Editing an antibody against a D-alanine carrier protein

The surface this antibody Fv covers is a stretch of helices and adjoining loops, with exposed hydrophobic side chains and a largely acidic border. It belongs to D-alanine--poly(phosphoribitol) ligase subunit 2 from Fournierella. The structures here are models, and every effect on binding is computed rather than measured.

Target sequence: MNEAQFEQKVRCLLAEACGSSAALNEGADLLETGLLDSLALITLLAGLEDMGVEIQPTQVERDAFRTADSIAELCKTFARQAGVVV

Starting antibody: VH: QVQLQESGPGLVKPSETLSLTCTVSGGSITHFRYIYGWIRQPPGKGLEWIGSILLMWDPEYNPSLKSRVTISVDTSKNQFSLKMNSMTAADTAVYYCARQLFYRNKGSPPGASLYIDYWGQGTLVTVSS VL: QSALTQPPSVSGAPGQRVAISCTGSSANSGAGYLVHWYQQLPRTAPKLLIYGNSNRPSGVPDRFSGSQSGTSASLVITGLQPEDEADYFCQSSEGGSADLVFGTGTKVTVL

Here is the predicted structure of the unmutated complex.
């Protein structure tokens, strides 16, 4: 799939994992607000594995999960490495 | 098979701090799909979630206990720990460590939830002078 | 934390059917409400019985079944056996959080 299609799937998955579309608001801090808690994080990571993208949270700086934009960039980086996107 | 074993003192004086450790055997605590936590049960009463931690992320705590609870992980020993300050007689309970796993409903609407797939055997902690 | 509501006790004769309800609050209702069940035999730790409303782990007899509708979940035991005498707890997670919420517990008595 192309990067735009992949990013859209990631953003949908993130909103589902956090239980709120507020997770997609520009500049929303998912860590300070608590929208990305342990359950949300596991849900996000499991959904990425379903798409062929594996991210171990110990391999990445915690701040990469702070916003929807930083998460989208992180996921695209791993997707390119995994050959999931062209 | 994964096993969880609680260790720590069975008797704590009022106002002092409880410290418990859970040792995980038969599997590593570092995999992201597992959350580790503490549950307690006062004698003859129900189950109360104390808190949980995922692989060095911020712990999550029961709001009613949050001010006096700390959960930590020692990956080198394959252990996680509970510290609870300002103990009172109301804190007398069996304390269980637990491994949590997520369940994802892929239907419509989708949902996710945590459940406990392995419990420790429990350790009684009595708060008495 | 609000608890899930369960009847304090239910009873049945060997071979009969008993059902245990687990009712959530408004925060634990509707779409995405997932309930798990634990059996606690006397003087033992709880053990997972049902997860994700209706799934049985390996080793749990098929006389145990679970379901969910609306704000309520149900555990059903058919063919009640003397060894089923135990406490049963339901549990869910609050939506969008890792907080575990347990039911008030139900004592099953086999007559």
């Amino acid at each position: 799939m192309n990067e735009a299609q992949f990013e859209q799937k990631v953003r949908c998955l993130l909103a589902e994992a956090c239980g709120s579309s507020a997770a997609l608001n520009e500049g929303a801090d998912l860590l300070e607000t608590g929208l990305l808690d342990s359950l949300a994080l596991i849900t996000l990571l499991a959904g990425l594995e379903d798409m062929g993208v594996e991210i171990q949270p110990t391999q990445v700086e915690r701040d990469a999960f702070r916003t929807a934009d930083s998460i989208a960039e992180l996921c695209k980086t791993f997707a390119r490495q995994a050959g999931v996107v062209v | 098979q994964v096993q969880l074993q609680e260790s720590g003192p069975g008797l704590v004086k009022p106002s002092e701090t409880l410290s418990l450790t859970c040792t995980v055997s038969g599997g590593s605590i570092t995999h992201f799909r597992y959350i580790y936590g503490w549950i307690r049960q006062p004698p003859g009463k129900g189950l109360e979630w104390i808190g949980s931690i995922l692989l060095m992320w911020d712990p999550e705590y029961n709001p009613s206990l949050k001010s006096r609870v700390t959960i930590s992980v020692d990956t080198s020993k394959n252990q996680f720990s509970l510290k609870m300050n300002s103990m009172t007689a109301a804190d007398t309970a069996v304390y269980y460590c637990a491994r949590q796993l997520f369940y994802r409903n892929k239907g419509s609407p989708p949902g996710a939830s945590l459940y406990i797939d392995y419990w420790g055997q429990g350790t009684l902690v009595t708060v008495s002078s | 934390q609000s608890a899930l509501t369960q009847p304090p006790s239910v009873s049945g004769a060997p071979g009969q059917r008993v059902a245990i309800s687990c009712t959530g609050s408004s925060a634990n209702s509707g779409a995405g409400y997932l309930v798990h069940w634990y059996q606690q035999l006397p003087r033992t730790a709880p053990k997972l019985l049902i997860y994700g409303n209706s799934n049985r782990p390996s080793g749990v007899p098929d006389r145990f079944s679970g379901s969910q509708s609306g704000t309520s979940a149900s555990l059903v035991i058919t063919g009640l056996q003397p060894e089923d005498e135990a406490d049963y707890f339901c549990q869910s997670s609050e939506g969008g959080s890792a907080d575990l919420v347990f039911g008030t517990g139900t004592k099953v008595t086999v007559l």

Antibody residues are marked HC for the heavy chain or LC for the light chain, and unmarked residues are the target's. Numbering is sequential along each chain. Each variant is built on and compared with the baseline, the best design so far.

The first variant combines HC Phe32→Asn and HC Trp57→Tyr. The phenylalanine lies against Leu45 and Pro57, and the tryptophan against Leu31, Leu36, Leu41 and Phe65. Affinity will probably decrease. The model cannot place this variant reliably, so its contacts are unknown, though both edits give up hydrophobic surface.

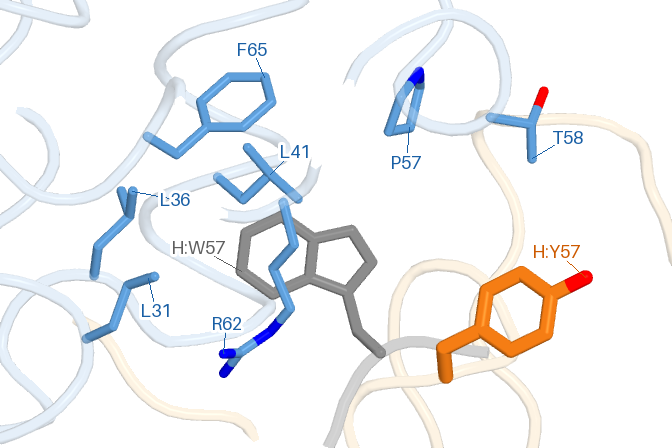
HC Trp57→Tyr, laid onto the earlier pose near Leu31, Leu36, Leu41 and Phe65, with the old side chain gray, the new one orange and target residues blue. Only one of the repeated predictions is pictured each time, with dashes for its possible hydrogen bonds; the text goes by what most predictions agree on, which may be fewer bonds.

HC Phe102→Leu changes a CDR-H3 ring resting on Leu39, Ile42 and Ala46. The predicted hold tightens greatly, and this becomes the baseline. The leucine keeps only Ile42, while HC Arg104 settles against Ala46 and HC Leu54 leaves Ile42. Perhaps the smaller side chain lets the loop sit better on the helix.

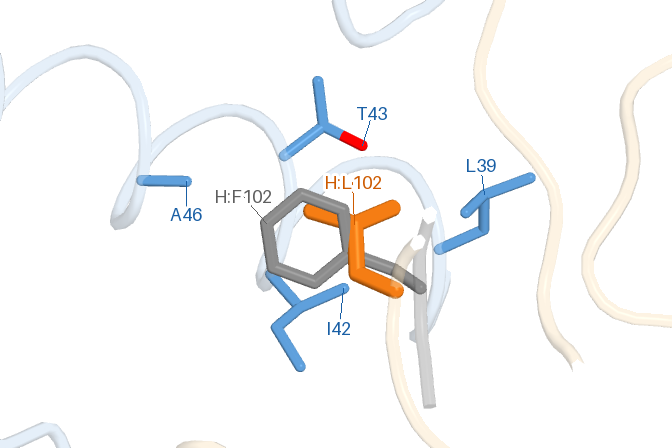
HC Phe102→Leu beside Leu39, Ile42, Thr43 and Ala46.

HC Arg33→Ala replaces a salt-bridge partner of Glu49, and LC Ser97→Asn a residue that grazes Asp37 and Leu39. The predicted outcome is a large loss of affinity. The asparagine stays peripheral, the alanine only brushes Ile42, and HC Trp57 loses its packing and backbone hydrogen bond at Leu36. The missing salt bridge is a likely contributor, though it is not tested alone.

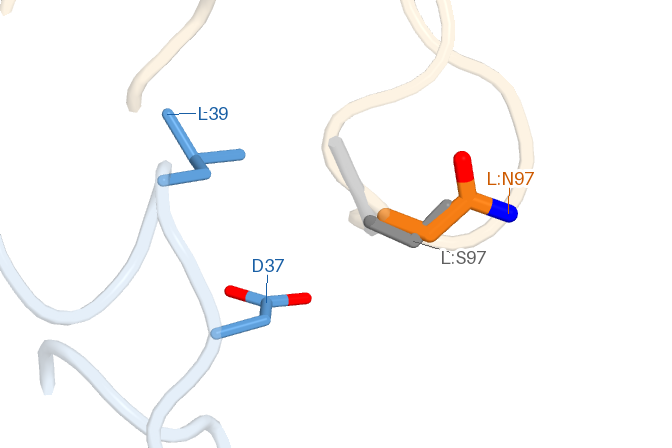
LC Ser97→Asn near Asp37 and Leu39.

Next come HC Asp58→Asn, at a salt bridge to Arg62, and LC Ser97→Lys, at that same light contact. The antibody is expected to bind as before. The asparagine hydrogen-bonds to Arg62, which may be an adequate substitute. The lysine hardly reaches Leu39, and LC Ala98 loses its backbone hydrogen bond to Asp37.

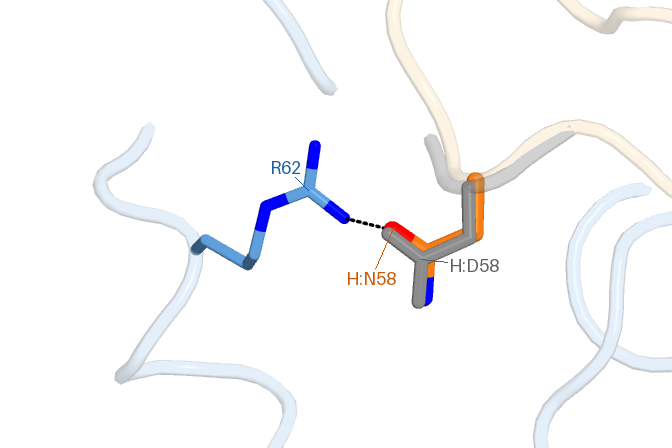
HC Asp58→Asn beside Arg62.

LC Gly96→Gln adds a side chain where glycine skims Leu39. Computed binding comes out about equal to the baseline. The glutamine hydrogen-bonds to the backbone of Glu16, but an exposed bond may gain little over one to water.

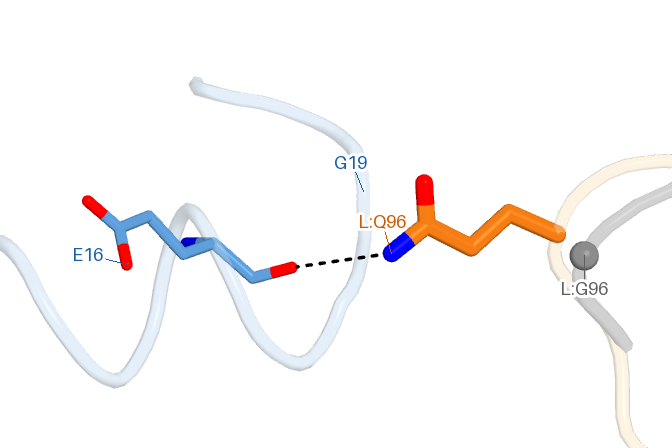
LC Gly96→Gln near Glu16 and Gly19.

HC Ile35→Thr alters a residue packed against Ser38 and Ile42, and comes with LC Ser97→Met at the edge of Asp37 and Leu39. The pair is predicted to destabilize binding. The pose shifts: methionine packs on Leu39, but threonine scarcely meets Ile42, and HC Trp57 loses Leu31 and its bond to Leu36. The smaller, more polar threonine may support the interface less well.

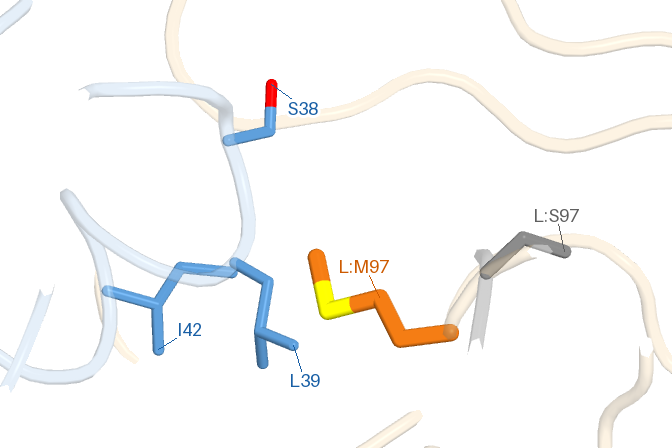
LC Ser97→Met near Ser38, Leu39 and Ile42, with the old binder laid onto the new pose.

HC Met56→Gly removes a CDR-H2 side chain lying on Thr58. Affinity will probably increase, so the edit joins the baseline. Glycine makes only glancing contact with Pro57 and Thr58, while LC Ala98 now packs on Leu39. The contacts explain little, but glycine may allow a more comfortable loop conformation.

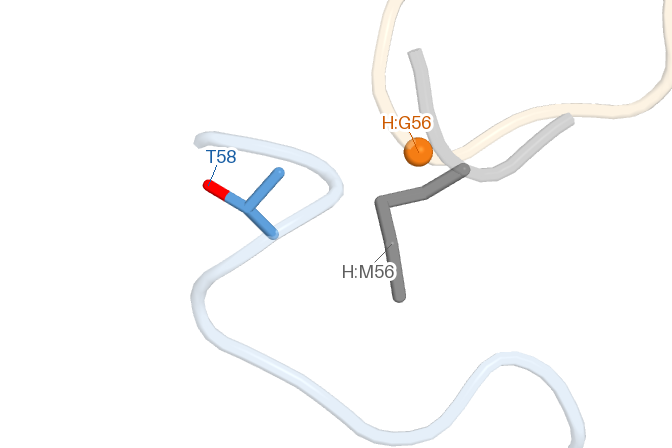
HC Met56→Gly beside Thr58.

HC Gly56→Asn puts a side chain back near Pro57 and Thr58, together with HC Leu114→Ile at a contact with Leu39. The modelled hold loosens sharply. Asparagine packs on Thr58 and isoleucine keeps Leu39, but HC Trp57 loses Ser38 and its bond to Leu36, and HC Arg104 leaves Ala46. Either edit could be disturbing its loop.

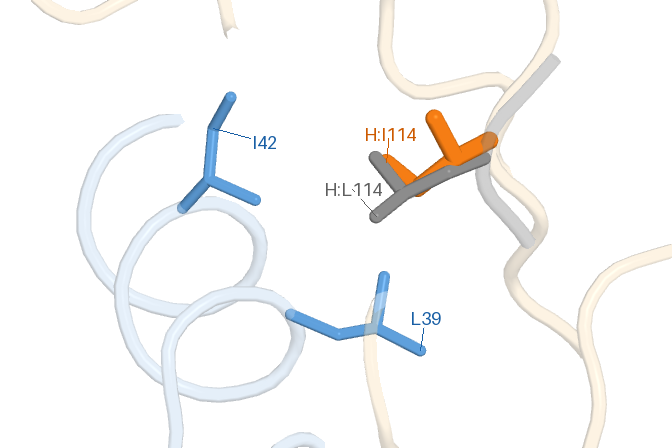
HC Leu114→Ile near Leu39 and Ile42.

HC Phe32→Arg puts a charge where the ring meets Leu45, Gln56 and Pro57. The prediction is essentially no change in affinity. Arginine forms salt bridges with Glu49 and Glu54, which seem to repay the lost packing.

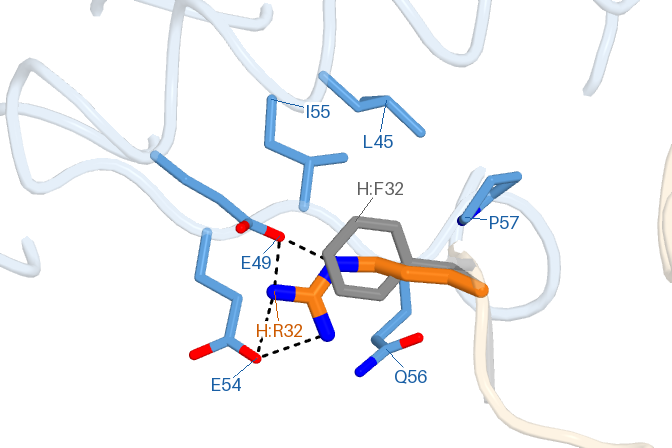
HC Phe32→Arg among Leu45, Glu49, Glu54, Gln56 and Pro57.

LC Ala98→His enlarges a residue that packs on Leu39 and bonds through its backbone to Asp37. The antibody is expected to bind far more loosely. Histidine hydrogen-bonds to Asp37, but the original contacts go, as does the bond from HC Trp57 to Leu36. There is probably too little room for a ring.

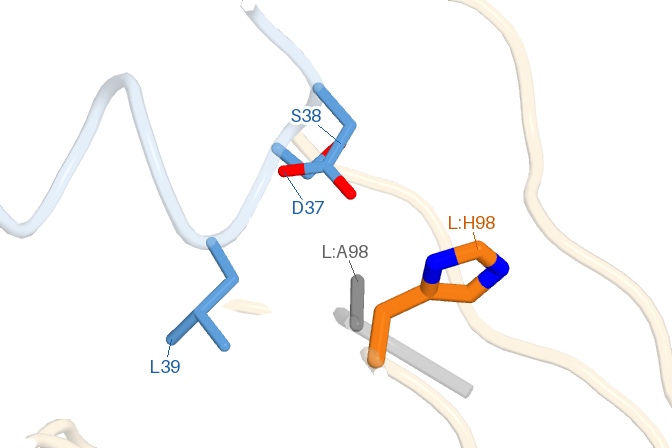
LC Ala98→His beside Asp37, Ser38 and Leu39.

HC Gly56→Thr, on the fringe of Pro57 and Thr58, is paired with HC Glu60→Leu, which removes a negative charge close to Asp37. Computed binding comes out much weaker than for the baseline. Leucine packs on Ser38, threonine finds no lasting contact, and the bonds from HC Trp57 to Leu36 and LC Ala98 to Asp37 disappear. Any relief of repulsion seems outweighed, possibly by the loss of glycine again.

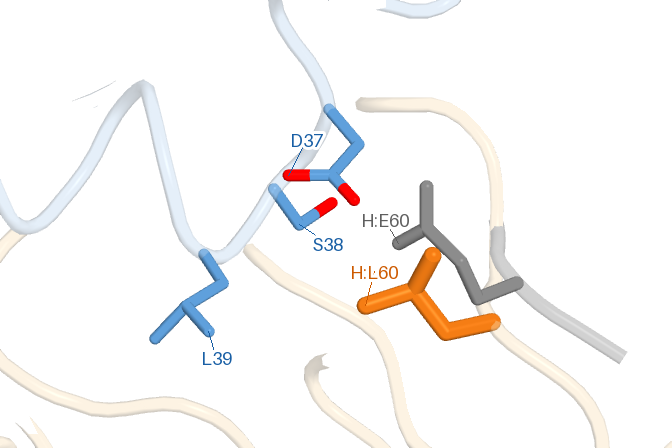
HC Glu60→Leu near Asp37, Ser38 and Leu39.

HC Leu55→Ala trims a contact with Thr58. With it, HC Trp57→Ile replaces the ring that spans Leu31, Leu36, Ser38, Leu41, Arg62 and Phe65 and bonds to the Leu36 backbone. The pair is predicted to be neutral for binding. Alanine makes little contact, but isoleucine packs on Leu41, Pro57 and Phe65. New contacts, from HC Thr30 to Thr58 and from HC Phe32 to Ala46 and Gln56, may compensate.

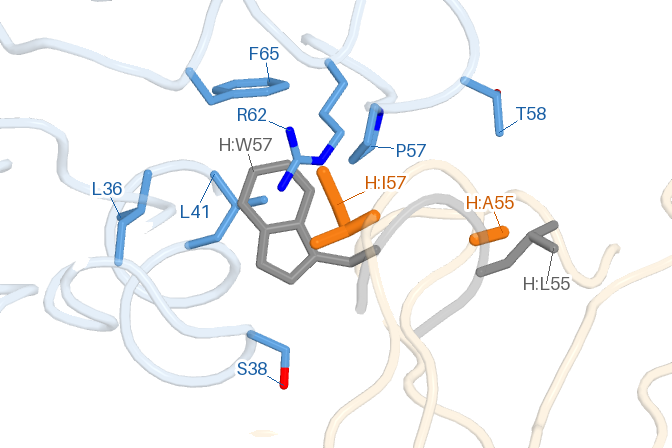
HC Trp57→Ile and HC Leu55→Ala near Leu41, Pro57, Thr58 and Phe65.

HC Tyr34→Glu changes a residue just within reach of Ile42. Affinity will probably stay put. Glutamate has no consistent target contact, which may explain the tolerance, although HC Leu54 slips off Leu41 and HC Leu55 off Thr58.

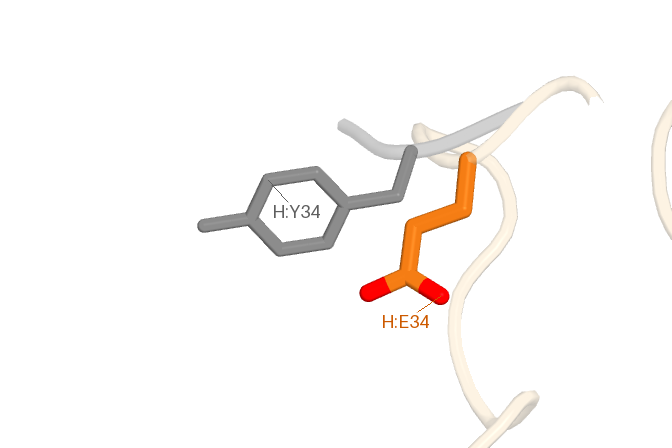
HC Tyr34→Glu, with no target residue close enough to draw.

HC Arg33→His revisits the salt bridge to Glu49, while HC Leu54→Tyr enlarges a residue touching Ser38 and Leu41. The predicted hold tightens, and both edits enter the baseline. Histidine hydrogen-bonds to Glu49, and tyrosine keeps the leucine's partners while adding Ile42 and Pro57. HC Leu102 gains Thr43 as HC Phe32 leaves Leu45. Broader packing with a polar partner retained for Glu49 is a plausible reason, but the edits cannot be credited separately.

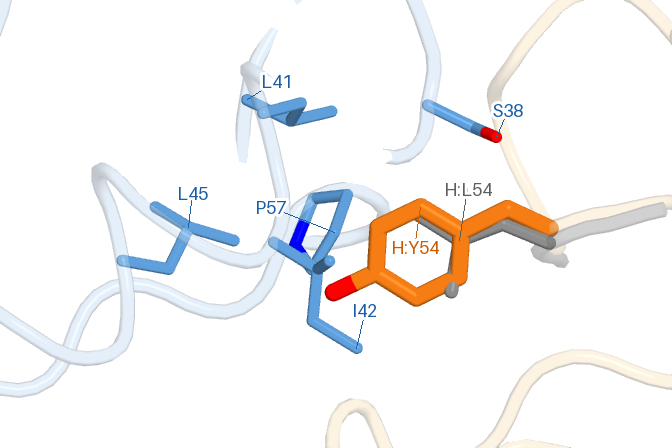
HC Leu54→Tyr among Ser38, Leu41, Ile42, Leu45 and Pro57.

LC Ser93→Pro alters a marginal neighbor of Leu39. No real change in affinity is predicted. Proline makes no steady contact, so the position probably contributes little directly.

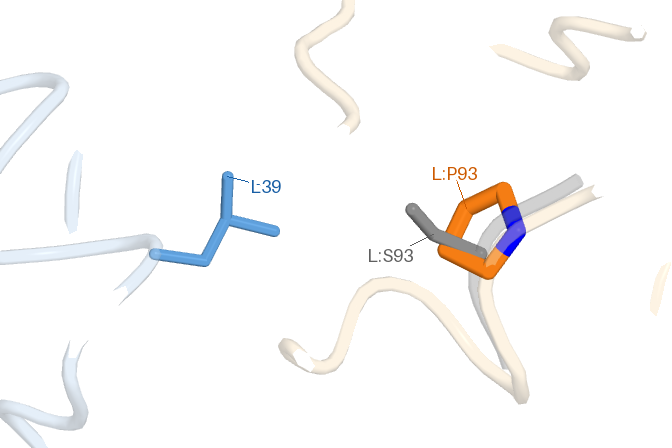
LC Ser93→Pro near Leu39.

HC Ile35→Tyr enlarges a contact with Ile42, and HC Glu60→His replaces a residue that sits near Asp37 and hydrogen-bonds to the side chain and backbone of Ser38. The antibody is expected to bind more loosely. Histidine keeps the side-chain bond, and tyrosine packs on Ser38 and Ile42 while hydrogen-bonding to Ser38 and the Leu39 backbone. However, HC Tyr54 loses Leu41, and HC Trp57 loses Phe65 and its bond to Leu36, suggesting that the new ring displaces its neighbors.

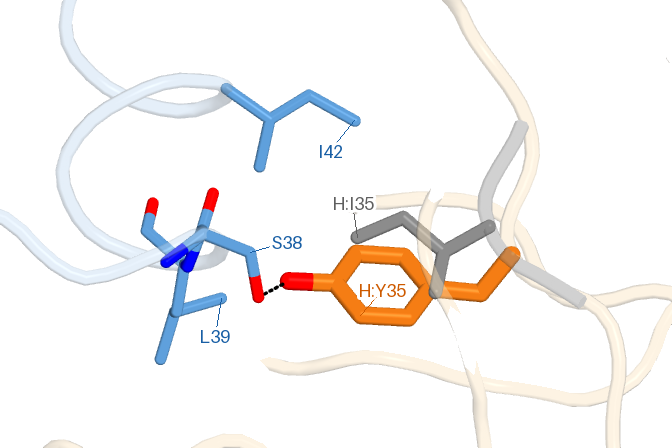
HC Ile35→Tyr, from the variant with HC Glu60→His, near Ser38, Leu39 and Ile42.

HC Ile35→Tyr, at the Ile42 contact, is then combined with LC Ser97→Lys, beside Asp37 and Leu39. Computed binding comes out much weaker than for the baseline. Tyrosine makes the same contacts and lysine only skims Leu39, while HC Tyr54 loses Leu41 and Pro57 and HC Trp57 again loses its bond to Leu36. Since this lysine was tolerated in an earlier pair, crowding by the tyrosine is the likelier cause.

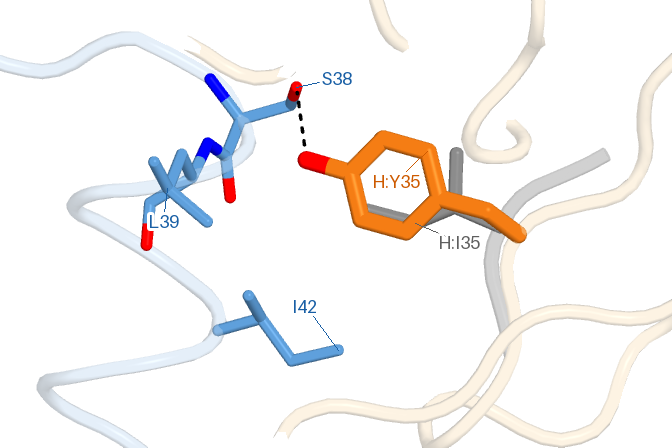
HC Ile35→Tyr, from the variant with LC Ser97→Lys, near Ser38, Leu39 and Ile42.

The best design carries HC Arg33→His, HC Leu54→Tyr, HC Met56→Gly and HC Phe102→Leu. It is predicted to bind far better than the starting antibody, with a confidently modelled interface.

Final antibody: VH: QVQLQESGPGLVKPSETLSLTCTVSGGSITHFHYIYGWIRQPPGKGLEWIGSIYLGWDPEYNPSLKSRVTISVDTSKNQFSLKMNSMTAADTAVYYCARQLLYRNKGSPPGASLYIDYWGQGTLVTVSS VL: QSALTQPPSVSGAPGQRVAISCTGSSANSGAGYLVHWYQQLPRTAPKLLIYGNSNRPSGVPDRFSGSQSGTSASLVITGLQPEDEADYFCQSSEGGSADLVFGTGTKVTVL

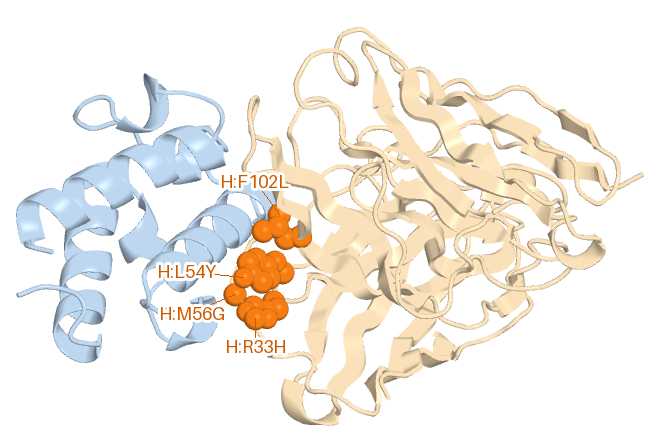
The final complex, with the target pale blue, the antibody pale orange and side chains that differ from the start as orange spheres.

For this target, the predictions favor well-fitted hydrophobic packing over sheer bulk. HC Ile35, HC Tyr54 and HC Leu102 surround Ile42, HC Leu114 covers Leu39, and HC Trp57 covers Leu31, Leu36, Leu41 and Phe65. The tryptophan's bond to Leu36 vanishes in many weaker variants, yet isoleucine serves here alongside HC Ala55.

Around the border, the favored design has complementary polar partners: HC His33 for Glu49, HC Asp58 for Arg62, HC Glu60 for Ser38, and HC Arg104 and HC Lys106 for Asp50, though those last two go untested. HC position 32 accepts phenylalanine or arginine. The predictions favor keeping HC Gly56 and LC Ala98 small, and argue against threonine or tyrosine at HC position 35, leaving Glu49 unpartnered, or adding hydrogen bonds at the expense of neighboring packing.